# Fitting a nanobody to a helical face of a DUF1801 protein

How can a binder grip a surface where small hydrophobic side chains lie among charged and polar ones? This site on an Actinomycetes DUF1801 domain-containing protein posed that problem. Its alanines offered only methyl groups to pack against, while nearby carboxylates would be costly to bury without polar partners.

Target sequence: MTPGRQPDRNDNQTGPTDVVPAEWIASLPTARQRDDGAQLLQIFGKATGVEPVMWGPSIVGYGALHYRYASGREGDTAKVGFSPRSSAISLYGLQVPGAQDHLVQLGRHRLGAGCVYVPTLAQANLDVLAEVVALAWRA

Starting nanobody (VHH): QVQLQESGGGLVQAGGSLRLSCAASGSDISDYFAGWYRQAPGKQREFVAISYKTVTSYAGSVKGRFTISRDNAKNTVYLQMNSLEPEDTAVYYCNVIIDGKRYWGQGTQVTVSA

A model of the two together, with the target as the first chain:
Amino acid sequence: MTPGRQPDRNDNQTGPTDVVPAEWIASLPTARQRDDGAQLLQIFGKATGVEPVMWGPSIVGYGALHYRYASGREGDTAKVGFSPRSSAISLYGLQVPGAQDHLVQLGRHRLGAGCVYVPTLAQANLDVLAEVVALAWRA
Amino acid sequence: QVQLQESGGGLVQAGGSLRLSCAASGSDISDYFAGWYRQAPGKQREFVAISYKTVTSYAGSVKGRFTISRDNAKNTVYLQMNSLEPEDTAVYYCNVIIDGKRYWGQGTQVTVSA
């Protein structure tokens, strides 16, 4: 499973799991994580129109993108997604062309490589979040 | 602690409807995730539906046919099952998650005949 396996065609270490995203969110340790996770399920679900799946142990993902690195290594990832963490919420796939105009209005956040971090949804503009998720979903 | 009692199962013909109830006692479940799972003979227990405040989520195989709802005054969670098919035959379990710990009922049998 994890060590010593190198099949670039089908070995997707971040691929979907059978864990139900709403169930995983329900098991998170704090009320804030559970509340934020439930709100994110609604926001992302409405913006994408598809059911989420778990990608790895902690990412709730929507859709799939196939990628290939210059090395020839390839795999799949969620097109957009989120992960409520103990200290922040990670938002994936939102840094697409045109997103910066929305992200400046999101409220308190930090940009990482390929992701956006917000401390809680209580400090975020949820209408802006819905707009940027919809934009990223169409891209 | 919290105790869950399912009811409403039975035998129904394909295309029919049933409403399952899950009455909770010992704790107020209004602010916790509550849901329904099912297990058919020879299969693993599978997710059916879950509810948290205004948010609901469904397994793809039941979306559009099943509706989860709550009556917080009765401390009860429901599953309305319409357009039942033989593959819906299973023991249906209620589940509530309180502070990261799962509580299960004993289940209620649903049998859908052709």

All structures and binding changes here were computed from predicted interfaces, not measured. Residues are numbered sequentially along each chain, rather than by an antibody scheme.

In the starting model, binder Phe33 lay against target Ala26 and Arg34. Binder Tyr37 and Arg102 engaged target Glu23, and binder Tyr52 and Lys53 engaged target Asp35. Each variant was built on and compared with the current lead, initially this design.

## p.Phe33Leu/p.Arg102Phe

This variant showed greatly reduced predicted binding to the target. Leucine removed the CDR1 ring from target Ala26 and Arg34, while phenylalanine in CDR3 could not reproduce arginine's salt bridge to target Glu23. No reliable pose emerged, and neither substitution could be blamed alone.

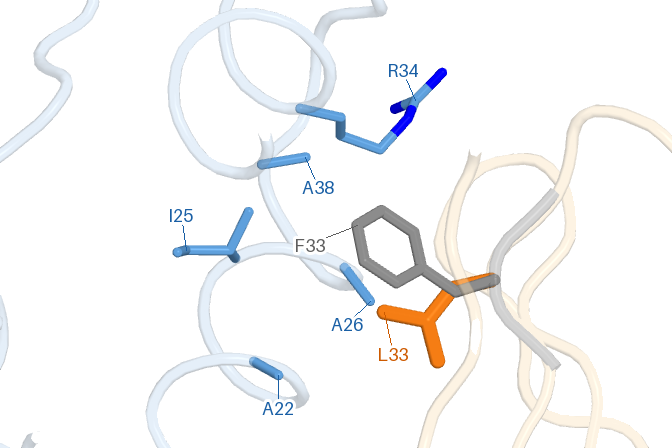
p.Phe33Leu overlaid on the earlier pose, with the old side chain gray, the new one orange and target residues, including Ala26 and Arg34, blue. Dashes in these pictures mark polar contacts in a single prediction; the discussion ignores those that don't recur across predictions.

## p.Phe33Ile/p.Ile50Trp

The predicted outcome of this pair for target engagement was a large loss. A branched side chain replaced the binder's ring, and a bulky indole replaced the CDR2 isoleucine that had touched target Ala22. Lost packing or crowding was plausible, but the complex was too uncertain to tell.

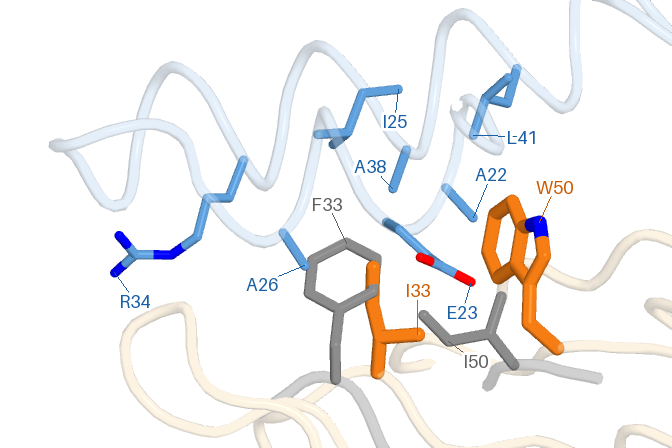
p.Phe33Ile/p.Ile50Trp near target Ala22, Ala26 and Arg34.

## p.Phe33Trp/p.Ile97Ala

The way I saw it, this pair was a heavy loss for modelled binding. Both original binder residues had rested on target Ala26, so enlarging one and shortening the other may have spoiled a shared fit. The variant could not be placed with confidence.

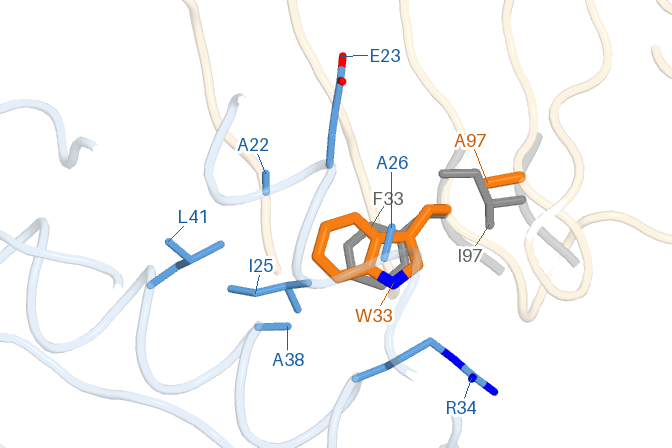
p.Phe33Trp/p.Ile97Ala near target Glu23, Ala26 and Arg34.

## p.Val55Met/p.Tyr58Val

This variant showed improved predicted binding. In CDR2, Val55 had contacted target Ala38 and Gln42; methionine kept both and also reached Leu41. Binder position 58 only grazed target Glu51 before and after.

A longer, flexible side chain plausibly followed the helix surface better, although its effect was not isolated. Both substitutions entered the current lead.

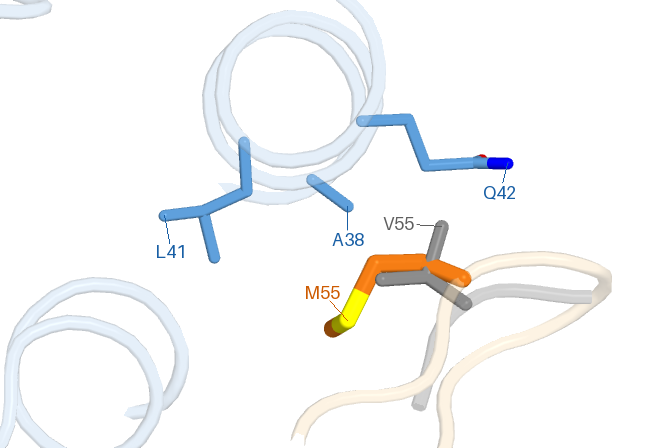
p.Val55Met beside target Ala38, Leu41 and Gln42.

## p.Met55Trp

The computed outcome of p.Met55Trp was a loss of engagement. Tryptophan retained target Leu41 and Gln42 but traded Ala38 for Ala22. Its rigid ring probably fitted this helix less well than methionine, despite offering more surface. Met55 stayed.

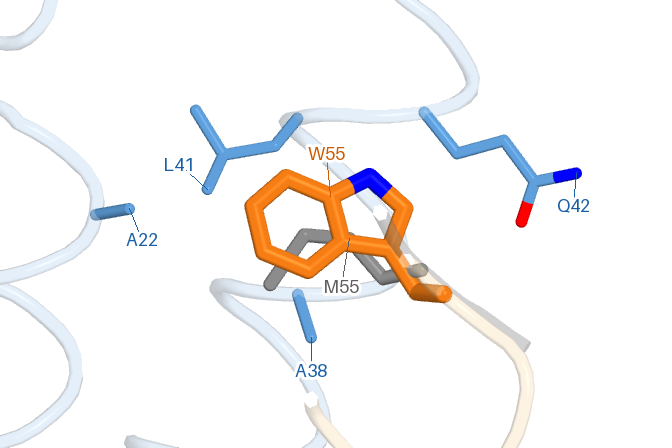
p.Met55Trp with target Ala22, Ala38, Leu41 and Gln42.

## p.Phe33Tyr/p.Arg102Trp

I read this pair as a large loss for predicted binding. In the current lead, Phe33 contacted target Ile25, Ala26 and Arg34, and binder Arg102 paired with target Glu23. Tyrosine added a hydroxyl that might be costly to bury, while tryptophan removed the positive charge. Without a dependable pose, both explanations remained tentative.

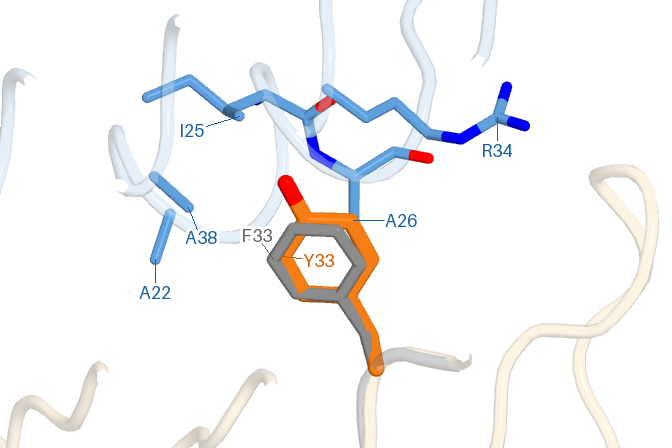
p.Phe33Tyr overlaid on the earlier pose, near target Ile25, Ala26 and Arg34.

## p.Phe33Val/p.Thr54Leu

This variant showed sharply reduced modelled binding. Valine offered much less surface than the ring that had covered target Ile25, Ala26 and Arg34, whereas binder Thr54 had merely brushed target Gln42. That made the missing ring the likelier cause, though no trustworthy pose supported the inference.

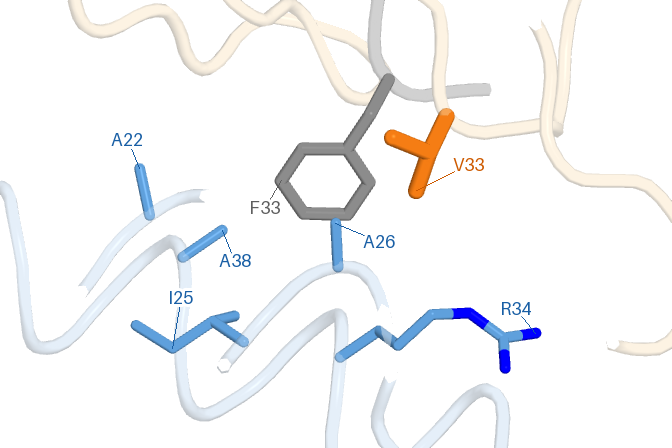
p.Phe33Val near target Ile25, Ala26 and Arg34.

## p.Lys53Val

For predicted engagement, the outcome of p.Lys53Val was a loss. The CDR2 lysine had formed a salt bridge with target Asp35, and valine made no lasting contact. Binder Phe47 gained packing against target Glu23, and binder Arg102 gained a hydrogen bond to target Ser27, but these apparently did not compensate for the charge pair. Lys53 was retained.

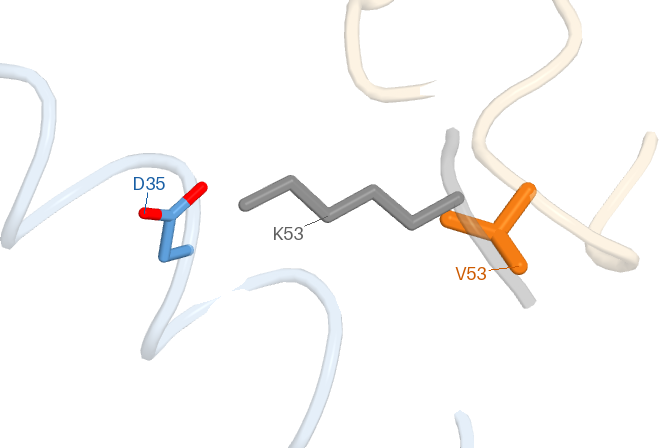
p.Lys53Val with target Asp35.

## p.Ser57Phe/p.Ala59Lys

As I saw it, this CDR2 pair was a gain for computed binding. Binder Ser57 had scarcely reached target Ala22, whereas phenylalanine settled against target Ala38, Leu41 and Gln42. Binder Met55 also picked up target Gln39. The new Lys59 only skimmed target Glu51, where alanine had made no stable contact.

The contacts pointed to aromatic packing more than charge attraction, but the two were not separated. Both substitutions joined the current lead.

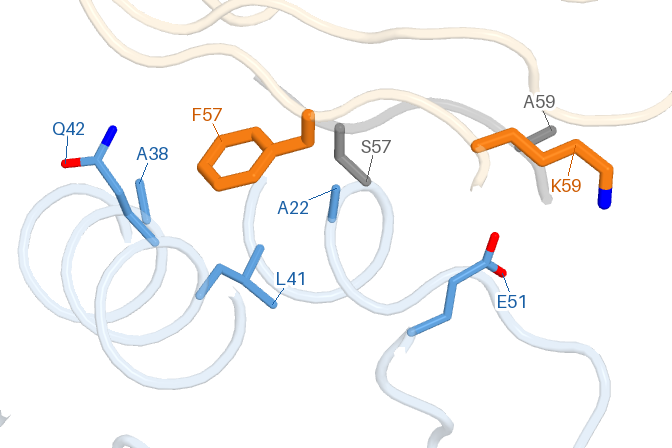
p.Ser57Phe/p.Ala59Lys with target Ala38, Leu41, Gln42 and Glu51.

## p.Phe33Trp/p.Ile50Val

This variant showed reduced predicted binding. Tryptophan kept target Ala26 and added Ala22, Ile25 and Ala38, but left Arg34. Binder position 50 remained marginal at target Ala22. Meanwhile, binder Met55 lost target Gln39, and binder Phe57 lost target Gln42. The larger ring may have gained its contacts at its neighbours' expense.

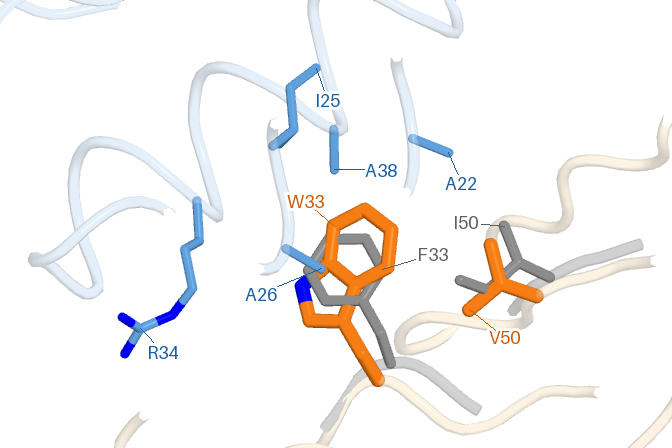
p.Phe33Trp/p.Ile50Val among target Ala22, Ile25, Ala26, Arg34 and Ala38.

## p.Lys53Asn/p.Phe57Asn

The modelled outcome of these two asparagines was a large loss of engagement. Binder position 53 surrendered its salt bridge to target Asp35. Position 57 exchanged packing against target Ala38, Leu41 and Gln42 for a hydrogen bond to Glu51.

Binder Met55 gained target Leu41 but lost Gln39 and Gln42, and binder Ile97 left target Ala26. A hydrogen bond, which must compete with water, was probably poor compensation.

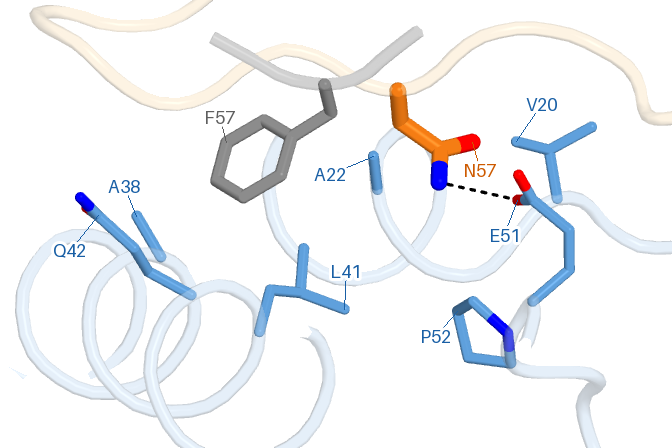
p.Phe57Asn with target Ala38, Leu41, Gln42 and Glu51.

## p.Arg102Lys

To my eye, p.Arg102Lys was a gain for predicted binding. Both side chains lay against target Glu23 and formed a salt bridge with it, so the contacts did not explain the improvement. Lysine's more compact charged group may simply have fitted better. Lys102 was carried into the current lead.

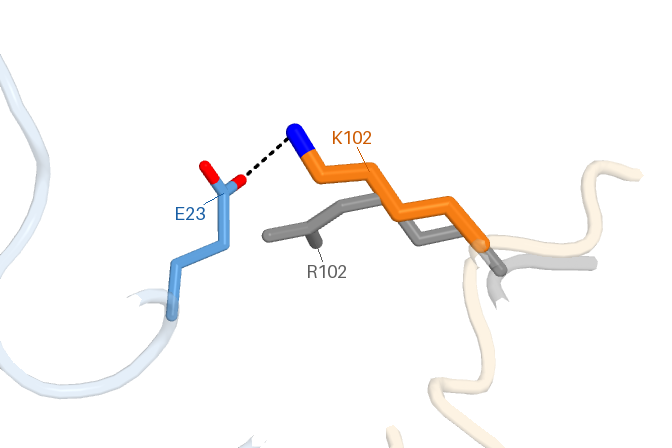
p.Arg102Lys beside target Glu23.

## p.Phe33Pro/p.Gly100Glu

This variant showed much weaker computed binding. Proline kept target Ala26 but lost Arg34. In CDR3, Gly100 had lightly touched target Ala26 and Ser27, and glutamate instead met Pro29.

Binder Tyr52 lost target Ala38, while binder Phe57 left target Ala38 and Leu41 and gained Pro52. Such scattered changes suggested a shifted pose, plausible because adding proline and removing glycine both restrict the backbone.

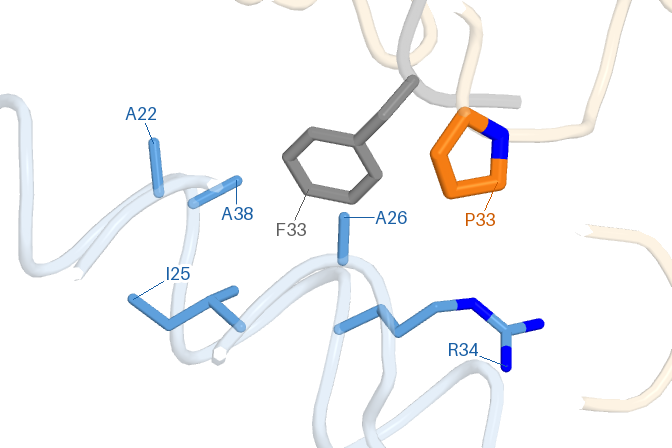
p.Phe33Pro near target Ala26 and Arg34.

## p.Met55Arg/p.Lys102Asn

The outcome of this pair was a steep loss in expected engagement. Arginine preserved packing against target Ala38 and Gln39 and now hydrogen-bonded to Gln42, while binder Phe33 gained target Ile25. Asparagine, however, hardly reached target Glu23, losing both packing and the salt bridge. That seemed the likelier cause, though a cost from arginine could not be excluded.

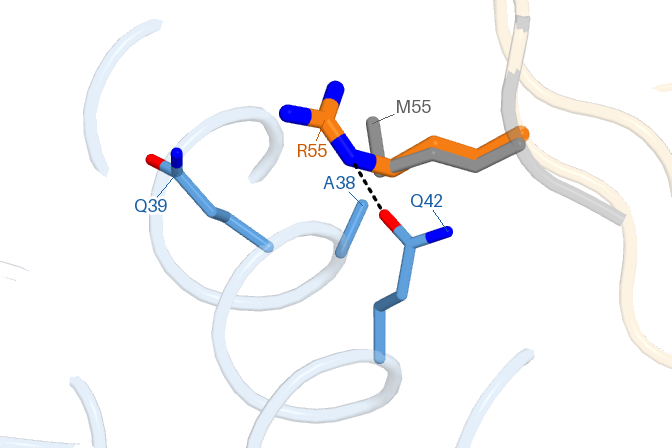
p.Met55Arg with target Ala38, Gln39 and Gln42.

## p.Phe33Val

I judged p.Phe33Val a large loss for predicted binding. Valine still touched target Ala26 but no longer reached Arg34, and new packing between binder Ile50 and target Ala22 did not rescue it. Made alone, this substitution supported the inference that the ring mattered by spanning those target residues.

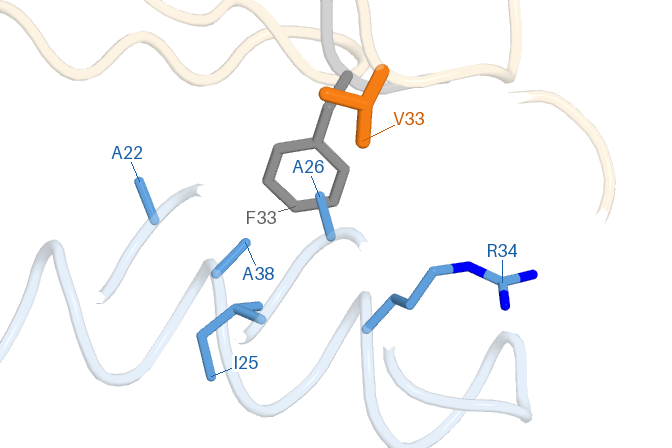
p.Phe33Val with target Ala22, Ile25, Ala26, Arg34 and Ala38.

## The resulting design

The best design carried p.Val55Met/p.Ser57Phe/p.Tyr58Val/p.Ala59Lys/p.Arg102Lys. Its predicted binding was far better than that of the starting nanobody, and its interface was modelled with confidence.

Final sequence: QVQLQESGGGLVQAGGSLRLSCAASGSDISDYFAGWYRQAPGKQREFVAISYKTMTFVKGSVKGRFTISRDNAKNTVYLQMNSLEPEDTAVYYCNVIIDGKKYWGQGTQVTVSA

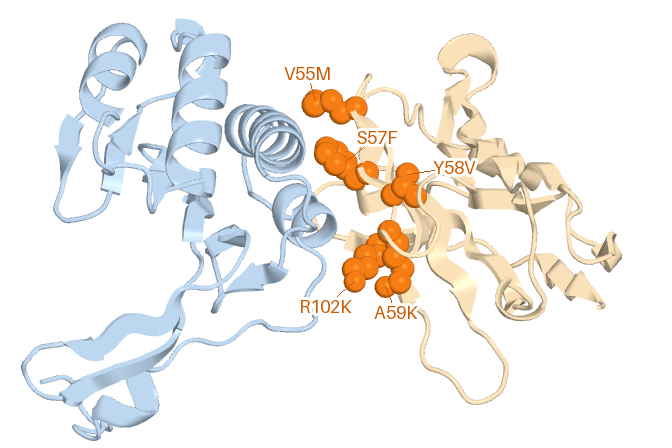
The final complex, with the target pale blue, the binder pale orange and side chains differing from the start as orange spheres.

## What this target wants from a binder

The predictions favored phenylalanine at binder position 33, across target Ala26 and Arg34. Every variant replacing it fared worse, although only valine was tested alone. Along the target helix from Ala38 to Gln42, they favored flexible methionine at binder position 55 and aromatic phenylalanine at 57. The accompanying Val58 and Lys59 had no separately established benefit.

They also favored positive partners for the site's two helical carboxylates: binder Lys53 for target Asp35, and lysine over arginine at binder position 102 for target Glu23. Binder Tyr52 and Tyr37, respectively, hydrogen-bonded to those acids. Completing the modelled interface, binder Phe47 covered target Val20, binder Ile97 lay against target Glu23 and Ala26, and the backbone of binder Gly60 hydrogen-bonded to target Glu51.

The changes to avoid, on these predictions, were replacing binder Phe33, removing the charge at 53 or 102, and enlarging 55 to tryptophan. A small polar residue at 57 also looked unfavorable, though only paired substitutions tested it.